# Pairing an antibody Fv with a mixed aromatic and charged surface

This site sets aromatic and aliphatic side chains among acids and bases, on a stretch of helices bordered by strands and loops. A binder has to cover the nonpolar patches while giving partners to the polar groups it takes out of water.

The target is a reverse transcriptase RNase H-like domain-containing protein from Austropuccinia psidii MF-1, possibly just one domain of it. Nothing here is measured in a lab: both the structures and the effect of each edit are computed.

Target sequence: MKKIKYSLTNAPLLLIPDWKLPFKLYIDACDEGLGAALHQVQIVTEKPYEGPICFISRQIKPTGARYGASQMECLCLFWALEKLHYYLDGSMFEVITDFNALKSLLNMNTPNRQMLRWLISIQEYRGNMIIVHKAENIHKNSDGLSR

Starting Fv: VH: QVQLPESGPRLVKPSETLSLTCSVSGESVSSPFIYWTWIRQHPGKGLEWIGNIRYRGSANYSPSLKTRLTISIDTSKNQFYLRLNSATAADTAVYYCARKKFVFLDDGRDDLVIDVWGQGTTVTVSS VL: DIVMTQSPLSLPVTPGEPASISCRSSQSLVDSDGFILLDWYLQKPGQSPQLLIYLASNRFSGVPDRFSGSGSGTYFTLKISRVEAEDVGVYYCMQNDDYSGTFGQGTKVEIK

This is the structural model for those sequences.
């Protein structure tokens, strides 16, 4: 949550989506809430530029959520897909997350009932969605900001 | 805003197929987060859940109707359908289409609720 | 499989007074994560049903705070703290599973 809050106070101008290009969906979950940022890499002045399309957030009250870290990340992805379905339906996209286990959760045979509910809906995007661990994508984000 | 008008024949002969259309406006029927739902209400009686379908998911049917019931989606027309074979007088009812959609609570929980209903269409099964 | 039983089936009311409707299920409606899978709907005369309460106690958007729901397990209650004339209609509890649902018989609330 601190990362997303800081980015919003210093954010560049939002890009207009190019519907022929893939998206990048950054998700971040903590005890206090969920955050997501939709980005795209577009060609600007003959060079690639990564910029934001939109940001969404959801506050969770301190007495609320009783999910573990893996459940919170799964919930964050599920929520972000539901909120951003307008952009993501029919589009190719990467999901960038700092939770390594999310890939394995999508392949679990016996998730609990709540996670099964979320995973069924997430799996409708499986053909269009690639899950990427945040560390694998650090240099791409730095290059977008190095100007 | 989402609207769900029902349409189809108002009179169906016994043993024929009851067929209804729900035309979805204000939202895509292609959402993986929505269970498109059929519910009926017999004359002077209560509500009966019939079934639902999610885009690219299997349909779910009421056990009492399962052997006669088909629910399907057409994304090109943004519609979903009810087909009930071998109609009898017991199938006379007002038929509703409805949207079952996630709501997100401020305590981090979520739920599936039927939040939008069509106007309903009366179907009579009579010789 | 689940049977939902409402009581009373008919409830004459006087405007300004409280009203209470109960609902029983043949099995617990608490899922493995502690969610209480019970909704309440109102069908006003000549209208389609509308959602009032979900997860046993959460008011849906736009529902007046005179409506409240409670209960867990197999016994549930909808209360109207002060009935208004616009509250007439048939109230349904519903066991609302992800892939299915079962309505109670309905409780008809009408002005005496």
């Amino acid at each position: 949550m601190k990362k997303i809050k800081y980015s919003l106070t210093n954010a560049p101008l939002l890009l207009i989506p190019d519907w022929k290009l893939p998206f990048k969906l950054y998700i971040d979950a903590c005890d206090e809430g969920l955050g997501a940022a939709l980005h795209q890499v577009q060609i600007v002045t003959e060079k690639p530029y990564e910029g934001p399309i939109c940001f969404i957030s959801r506050q969770i009250k301190p007495t609320g959520a009783r999910y573990g870290a893996s459940q919170m990340e799964c919930l964050c992805l599920f929520w972000a897909l539901e909120k951003l379905h307008y952009y993501l339906d029919g589009s190719m996209f990467e999901v960038i997350t700092d939770f390594n286990a999310l890939k394995s959760l999508l392949n679990m045979n016996t998730p609990n009932r709540q996670m099964l509910r979320w995973l069924i809906s997430i799996q409708e995007y499986r053909g269009n969605m690639i899950i990427v661990h945040k560390a694998e994508n650090i240099h791409k984000n730095s290059d977008g900001l190095s100007r | 805003q989402v609207q769900l008008p029902e349409s189809g024949p108002r009179l169906v002969k016994p043993s024929e197929t009851l067929s209804l259309t729900c035309s979805v406006s204000g939202e895509s029927v292609s959402s993986p987060f929505i269970y498109w739902t059929w519910i009926r209400q017999h004359p002077g009686k209560g509500l009966e859940w019939i079934g639902n379908i999610r885009y690219r998911g299997s349909a779910n049917y009421s056990p009492s109707l399962k052997t006669r019931l088909t629910i399907s989606i057409d994304t090109s027309k943004n519609q979903f359908y009810l087909r009930l074979n071998s109609a009898t007088a017991a199938d006379t009812a007002v038929y509703y289409c409805a949207r079952k959609k996630f709501v997100f609570l401020d305590d981090g929980r979520d739920d599936l609720v039927i939040d939008v209903w069509g106007q309903g269409t009366t179907v009579t099964v009579s010789s | 499989d689940i049977v939902m039983t409402q009581s009373p089936l008919s409830l004459p009311v006087t405007p300004g007074e409280p009203a209470s409707i109960s609902c029983r299920s043949s099995q617990s409606l608490v899922d493995s994560d502690g969610f209480i899978l019970l909704d309440w709907y109102l069908q006003k005369p000549g209208q389609s049903p509308q959602l009032l309460i979900y997860l046993a106690s959460n008011r849906f958007s736009g529902v007046p705070d005179r409506f409240s729901g409670s209960g867990s397990g197999t016994y549930f209650t909808l209360k109207i703290s002060r009935v208004e004339a616009e509250d007439v209609g048939v109230y349904y509890c519903m066991q609302n599973d992800d892939y299915s649902g079962t309505f109670g018989q309905g409780t008809k609330v009408e002005i005496k």

HC and LC mark the binder's heavy and light chains, each numbered sequentially rather than by an antibody scheme. Every variant is built on and compared with the reference, the best design up to that point.

## Loop aspartates and the aromatic face

The first variant puts lysine in place of HC Asp107 and alanine in place of LC Asp33. It ranks far worse. In the reference, HC Asp107 makes a backbone hydrogen bond with target Ala65, while LC Asp33 lies against target Gln114 and bonds to its backbone. The variant yields no reliable binding pose. Losing two acids near a basic surface may be responsible, but their shares cannot be separated.

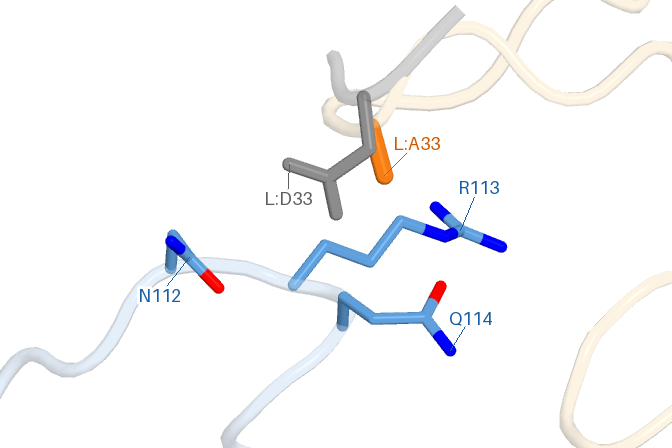
Alanine in place of LC Asp33, laid onto the reference pose near target Asn112, Arg113 and Gln114, with the old side chain gray, the new one orange and the target blue. The close-ups each come from a single predicted structure, whose polar contacts are dashed; some don't hold up in repeat predictions, and the text doesn't count them.

Tyrosine in place of HC Phe33, alanine in place of HC Tyr55 and isoleucine in place of HC Phe104 together come out behind in the prediction. HC Phe33 normally nestles among target Phe78, Leu81, Glu82, Ser121 and Tyr125, and HC Phe104 against target Arg58, Phe78, Trp79, Glu82 and Lys83. HC Tyr55 only grazes target Glu124. The new pose is too uncertain to read, so disturbed aromatic packing is only a guess.

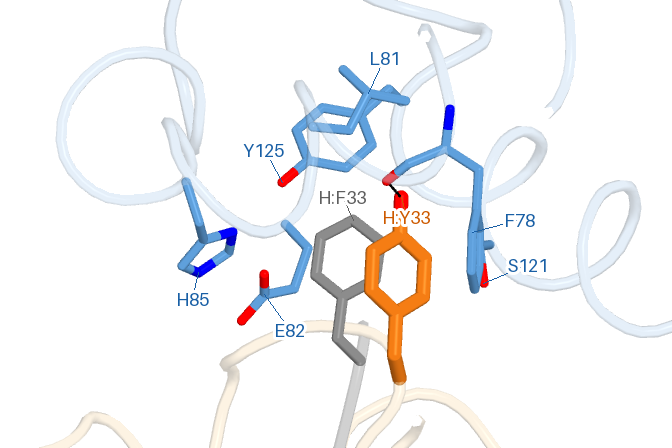
Tyrosine in place of HC Phe33, with target Phe78, Leu81, Glu82, His85, Ser121 and Tyr125.

## The helix from target Arg113 to Glu124

Threonine in place of HC Asp110 ranks far better. The aspartate forms a salt bridge with target Arg117 and hydrogen bonds to target Gln114 and Trp118. Threonine gives up the bridge but keeps those bonds and a backbone bond to Arg117, adding another to Gln114. Elsewhere, HC Phe33 reaches target His85 and HC Phe104 gains a backbone bond to target Arg58, while HC Asp106 and Arg109 each lose an interaction. A neutral hydroxyl plausibly serves this spot at a lower desolvation cost than a carboxylate. This variant becomes the reference.

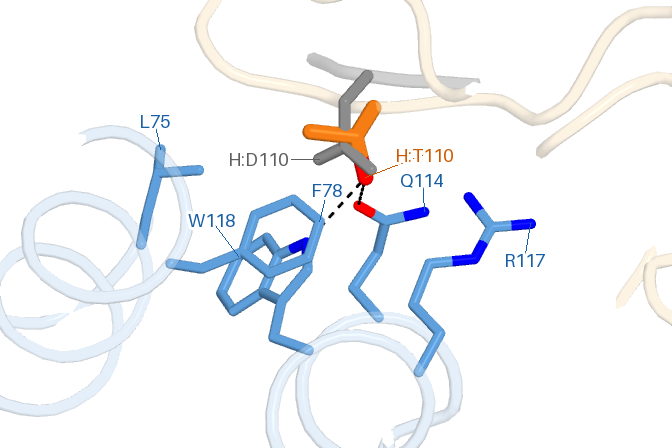
Threonine in place of HC Asp110, with target Leu75, Phe78, Gln114, Arg117 and Trp118.

Isoleucine in place of HC Arg54 is predicted to weaken binding greatly. The arginine lies along target Glu124 and forms a salt bridge with it, and with isoleucine no dependable pose emerges. Because the edit stands alone, it suggests that this charge pair helps hold the Fv in position.

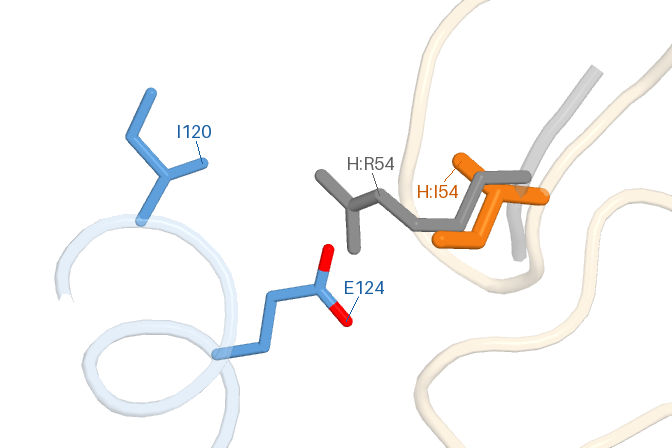
Isoleucine in place of HC Arg54, with target Ile120 and Glu124.

With isoleucine in place of LC Leu37, the ranking is about the same. Leucine rests against target Arg113, whereas its isomer scarcely reaches it. That contact seems to contribute little, and the reference stands.

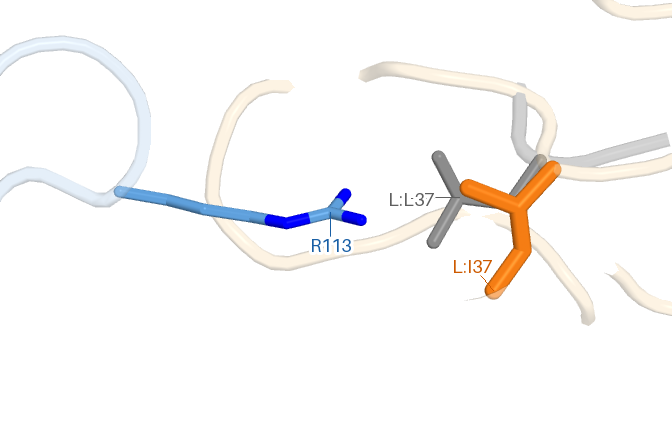
Isoleucine in place of LC Leu37, with target Arg113.

Leucine in place of LC Phe35 also leaves the prediction essentially unchanged and is not kept. The ring's contact with target Gln114 fades to a light touch. HC Thr110 gains a hydrogen bond to target Arg117, but LC Asp33 loses one to the backbone of target Arg113, and HC Arg109 approaches the like-charged target Arg66. These shifts may offset one another.

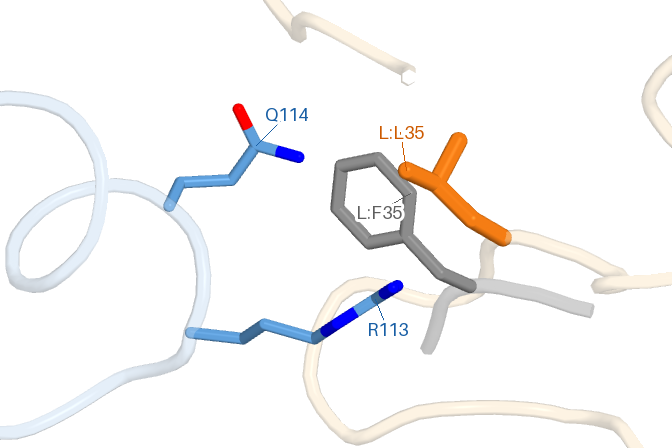
Leucine in place of LC Phe35, with target Arg113 and Gln114.

## The rim and the neighborhood of target Arg117

Tryptophan in place of HC Arg109 is disfavored by the calculation. Arginine only brushes target Tyr67 and Gln114. Tryptophan presses against both, as well as target Arg66, and adds a backbone hydrogen bond to Tyr67. The contacts do not explain the setback, which shows that touching more of the target need not improve a design.

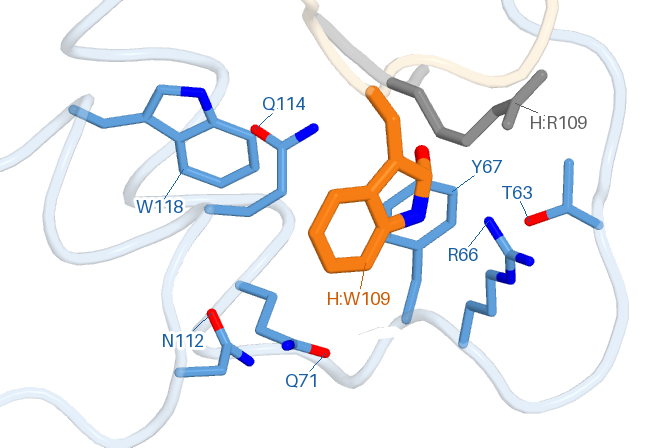
Tryptophan in place of HC Arg109, with target Thr63, Arg66, Tyr67, Gln71, Asn112, Gln114 and Trp118.

Asparagine in place of HC Arg56 is expected to hurt. The arginine leans on target Glu124, which the shorter asparagine hardly reaches. HC Tyr55 picks up contact and a hydrogen bond with that glutamate, evidently without making up the difference. A long, positive side chain probably suits this acidic edge better.

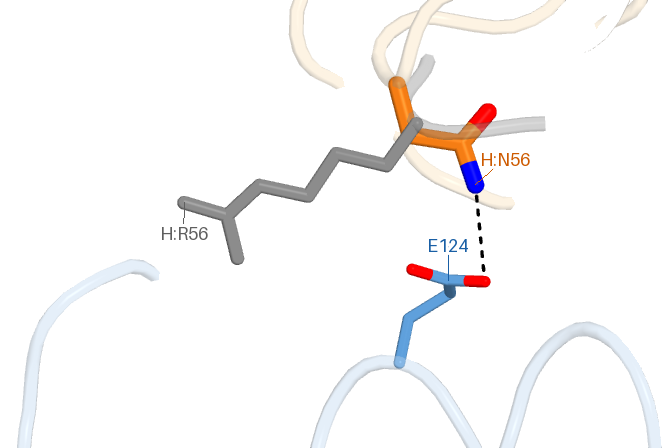
Asparagine in place of HC Arg56, with target Glu124.

Threonine in place of both HC Phe102 and LC Asp31 comes out ahead in the prediction. HC Thr102 keeps the ring's contact with target Phe78 but not with target Arg117, which now meets HC Leu112 and hydrogen bonds to HC Thr110. LC Thr31 still touches target Arg113, and the salt bridge passes to LC Asp33. That aspartate loses its bonds to the target backbone, and LC Leu37 loses contact with Arg113. The smaller side chains may let their neighbors settle around the two arginines, though neither edit can be credited alone. Both enter the reference.

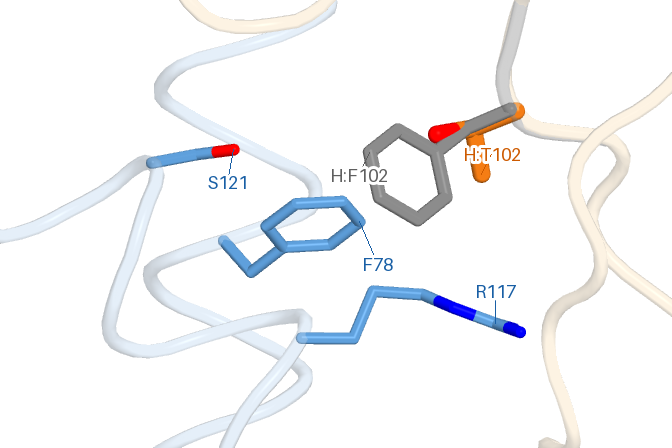
Threonine in place of HC Phe102, with target Phe78, Arg117 and Ser121.

## The hollow by target Tyr67 and the aromatic face

Phenylalanine in place of HC Gly108, with glutamate in place of LC Thr31, ranks about level with the reference. Where glycine makes only glancing contact, the ring fills a hollow lined by target Asp31, Leu34, Ile60, Tyr67, Met72 and Leu75, and the residue gains a backbone bond to target Gln71. LC Glu31 forms a salt bridge with target Arg113, while HC Thr110 loses a hydrogen bond to target Gln114. The added packing brings no net gain in this pairing, and neither edit is kept.

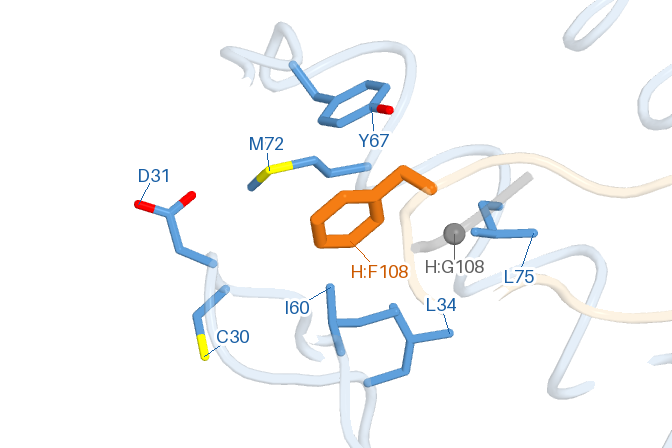
Phenylalanine in place of HC Gly108, with target Cys30, Asp31, Leu34, Ile60, Tyr67, Met72 and Leu75.

Arginine in place of HC Tyr35 makes no appreciable difference to the ranking. Tyrosine skims target Ile120, and arginine finds no lasting partner. HC Leu112 also slips away from target Arg117. The position appears peripheral, and tyrosine stays.

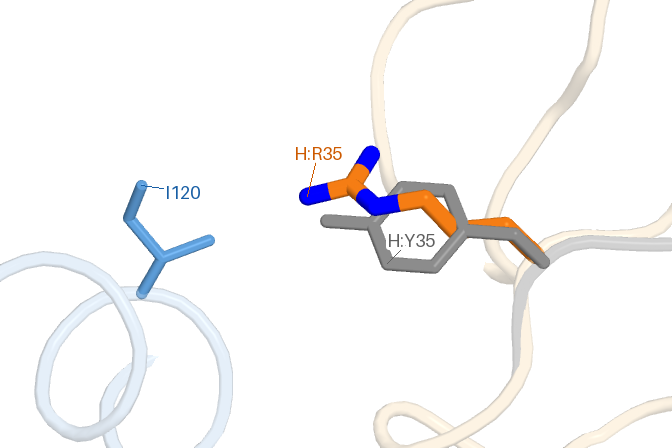
Arginine in place of HC Tyr35, with target Ile120.

The calculation is similarly indifferent to tyrosine in place of HC Phe104 with histidine in place of HC Arg109. Tyrosine preserves the ring's packing and adds a hydrogen bond to target Glu82. Histidine sits against target Tyr67 and hydrogen bonds to it. These bonds may do little more than replace bonds to water, and the reference is unchanged.

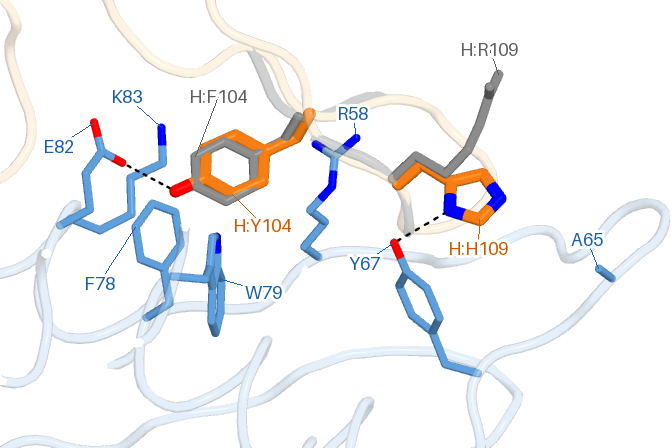
Tyrosine in place of HC Phe104 and histidine in place of HC Arg109, with target Arg58, Ala65, Tyr67, Phe78, Trp79, Glu82 and Lys83.

Methionine in place of HC Phe33, with threonine in place of LC Phe35, is strongly disfavored by the calculation. Methionine holds on to target Phe78 and Ser121 but lets go of target Leu81, Glu82, His85 and Tyr125, and neighboring HC Pro32 loses its backbone bond to Ser121. LC Thr35 largely withdraws from target Arg113 and Gln114. Since leucine is tolerated at LC 35, the emptied pocket at HC 33 is the likelier cause, though it is not tested alone.

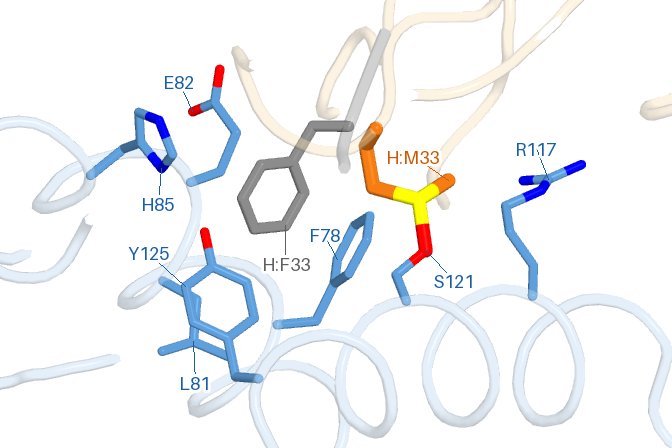
Methionine in place of HC Phe33, with target Phe78, Leu81, Glu82, His85, Arg117, Ser121 and Tyr125.

Histidine in place of HC Tyr35, alanine in place of HC Leu105 and proline in place of HC Gly108 together rank far worse. Histidine makes no stable contact, alanine retains the backbone bond to target Arg58, and proline touches target Ile60, Tyr67 and Met72. Meanwhile, HC Thr110 loses its hydrogen bonds to target Arg117, and LC Asp33 its salt bridge to target Arg113. Proline's restricted backbone may distort CDR-H3, but the other edits could contribute.

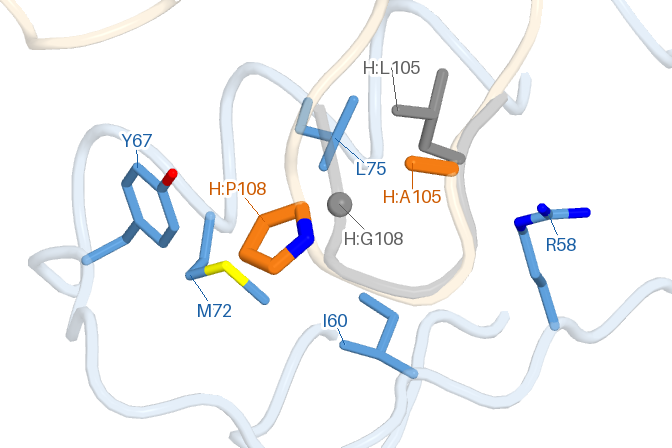
Proline in place of HC Gly108 and alanine in place of HC Leu105, with target Arg58, Ile60, Tyr67, Met72 and Leu75.

Combining tyrosine in place of HC Phe104, phenylalanine in place of HC Gly108 and asparagine in place of HC Arg109 is predicted to strengthen binding. HC Tyr104 bonds to target Glu82 and extends its packing to target Leu75, while HC Phe108 fills the hollow again. HC Asn109 turns the arginine's faint contacts into hydrogen bonds with target Tyr67 and Gln71, and HC Asp107 also engages Tyr67. Both aromatic edits appear earlier in neutral variants, so the gain may come from asparagine or from the combination. All three join the reference.

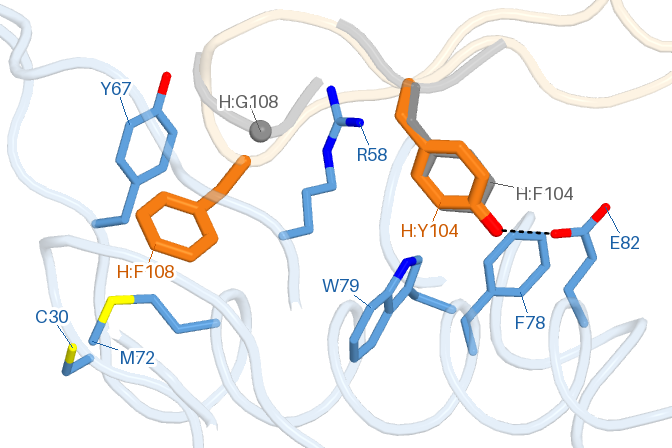
Tyrosine in place of HC Phe104 and phenylalanine in place of HC Gly108, with target Cys30, Arg58, Tyr67, Met72, Phe78, Trp79 and Glu82.

Tyrosine in place of HC Pro32, phenylalanine in place of HC Tyr104 and lysine in place of HC Asp111 come out far behind in the prediction. In the reference, the proline fits against target His85, Glu124 and Tyr125, HC Tyr104 bonds to target Glu82, and the aspartate sits just within reach of target Arg117. The variant has no trustworthy pose. Phenylalanine at HC 104 is compatible with earlier references, so suspicion falls more on crowding at HC 32 or a positive charge beside Arg117.

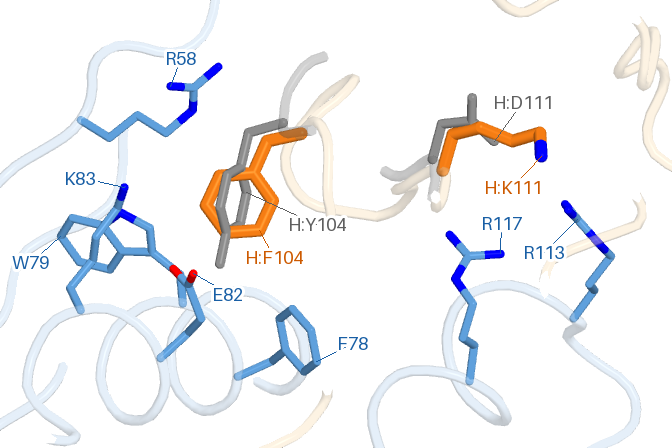
Phenylalanine in place of HC Tyr104 and lysine in place of HC Asp111, laid onto the reference pose with target Arg58, Phe78, Trp79, Glu82, Lys83, Arg113 and Arg117.

## What the target asks of a binder

The best design carries HC Thr102, Tyr104, Phe108, Asn109 and Thr110, plus LC Thr31. It ranks far better than the start, and its interface is predicted with confidence.

Final Fv: VH: QVQLPESGPRLVKPSETLSLTCSVSGESVSSPFIYWTWIRQHPGKGLEWIGNIRYRGSANYSPSLKTRLTISIDTSKNQFYLRLNSATAADTAVYYCARKKTVYLDDFNTDLVIDVWGQGTTVTVSS VL: DIVMTQSPLSLPVTPGEPASISCRSSQSLVTSDGFILLDWYLQKPGQSPQLLIYLASNRFSGVPDRFSGSGSGTYFTLKISRVEAEDVGVYYCMQNDDYSGTFGQGTKVEIK

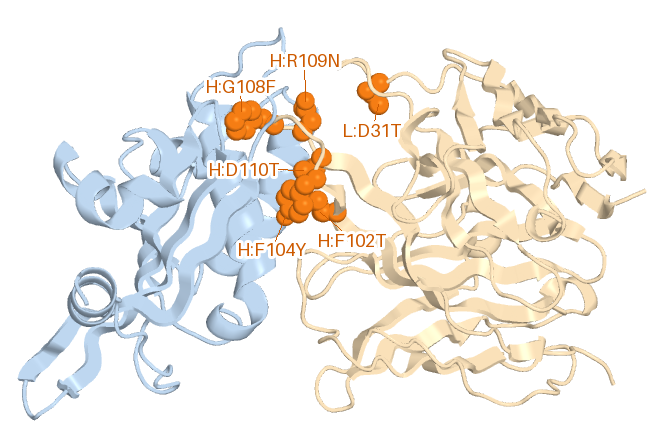
The final complex, with the target pale blue, the binder pale orange and side chains that differ from the start as orange spheres.

The predictions favor aromatic rings at HC 33 and 104, on the face around target Phe78, and a third at HC 108 in the hollow by target Tyr67 when it accompanies HC Tyr104 and Asn109. They favor small, neutral hydrogen bonders at HC 109 and 110, with HC Thr110 the clearest single gain, and threonines at HC 102 and LC 31 as a pair.

Charge is favored selectively. HC Arg54 and Arg56 suit target Glu124, while LC Asp33 and Asp98 pair with the basic patch of target Arg113 and Arg117. Backbone bonds from HC 104 to 106 tie CDR-H3 to target Arg58 and Lys61. HC 35, LC 35 and LC 37 each tolerate the single substitution tried there.

The calculations argue against replacing either CDR-H2 arginine, putting tryptophan at HC 109 or restoring aspartate at HC 110. On the weaker evidence of combined edits, they also discourage changing HC Pro32 or Phe33, putting proline at HC 108, and swapping CDR-H3 aspartates for lysine.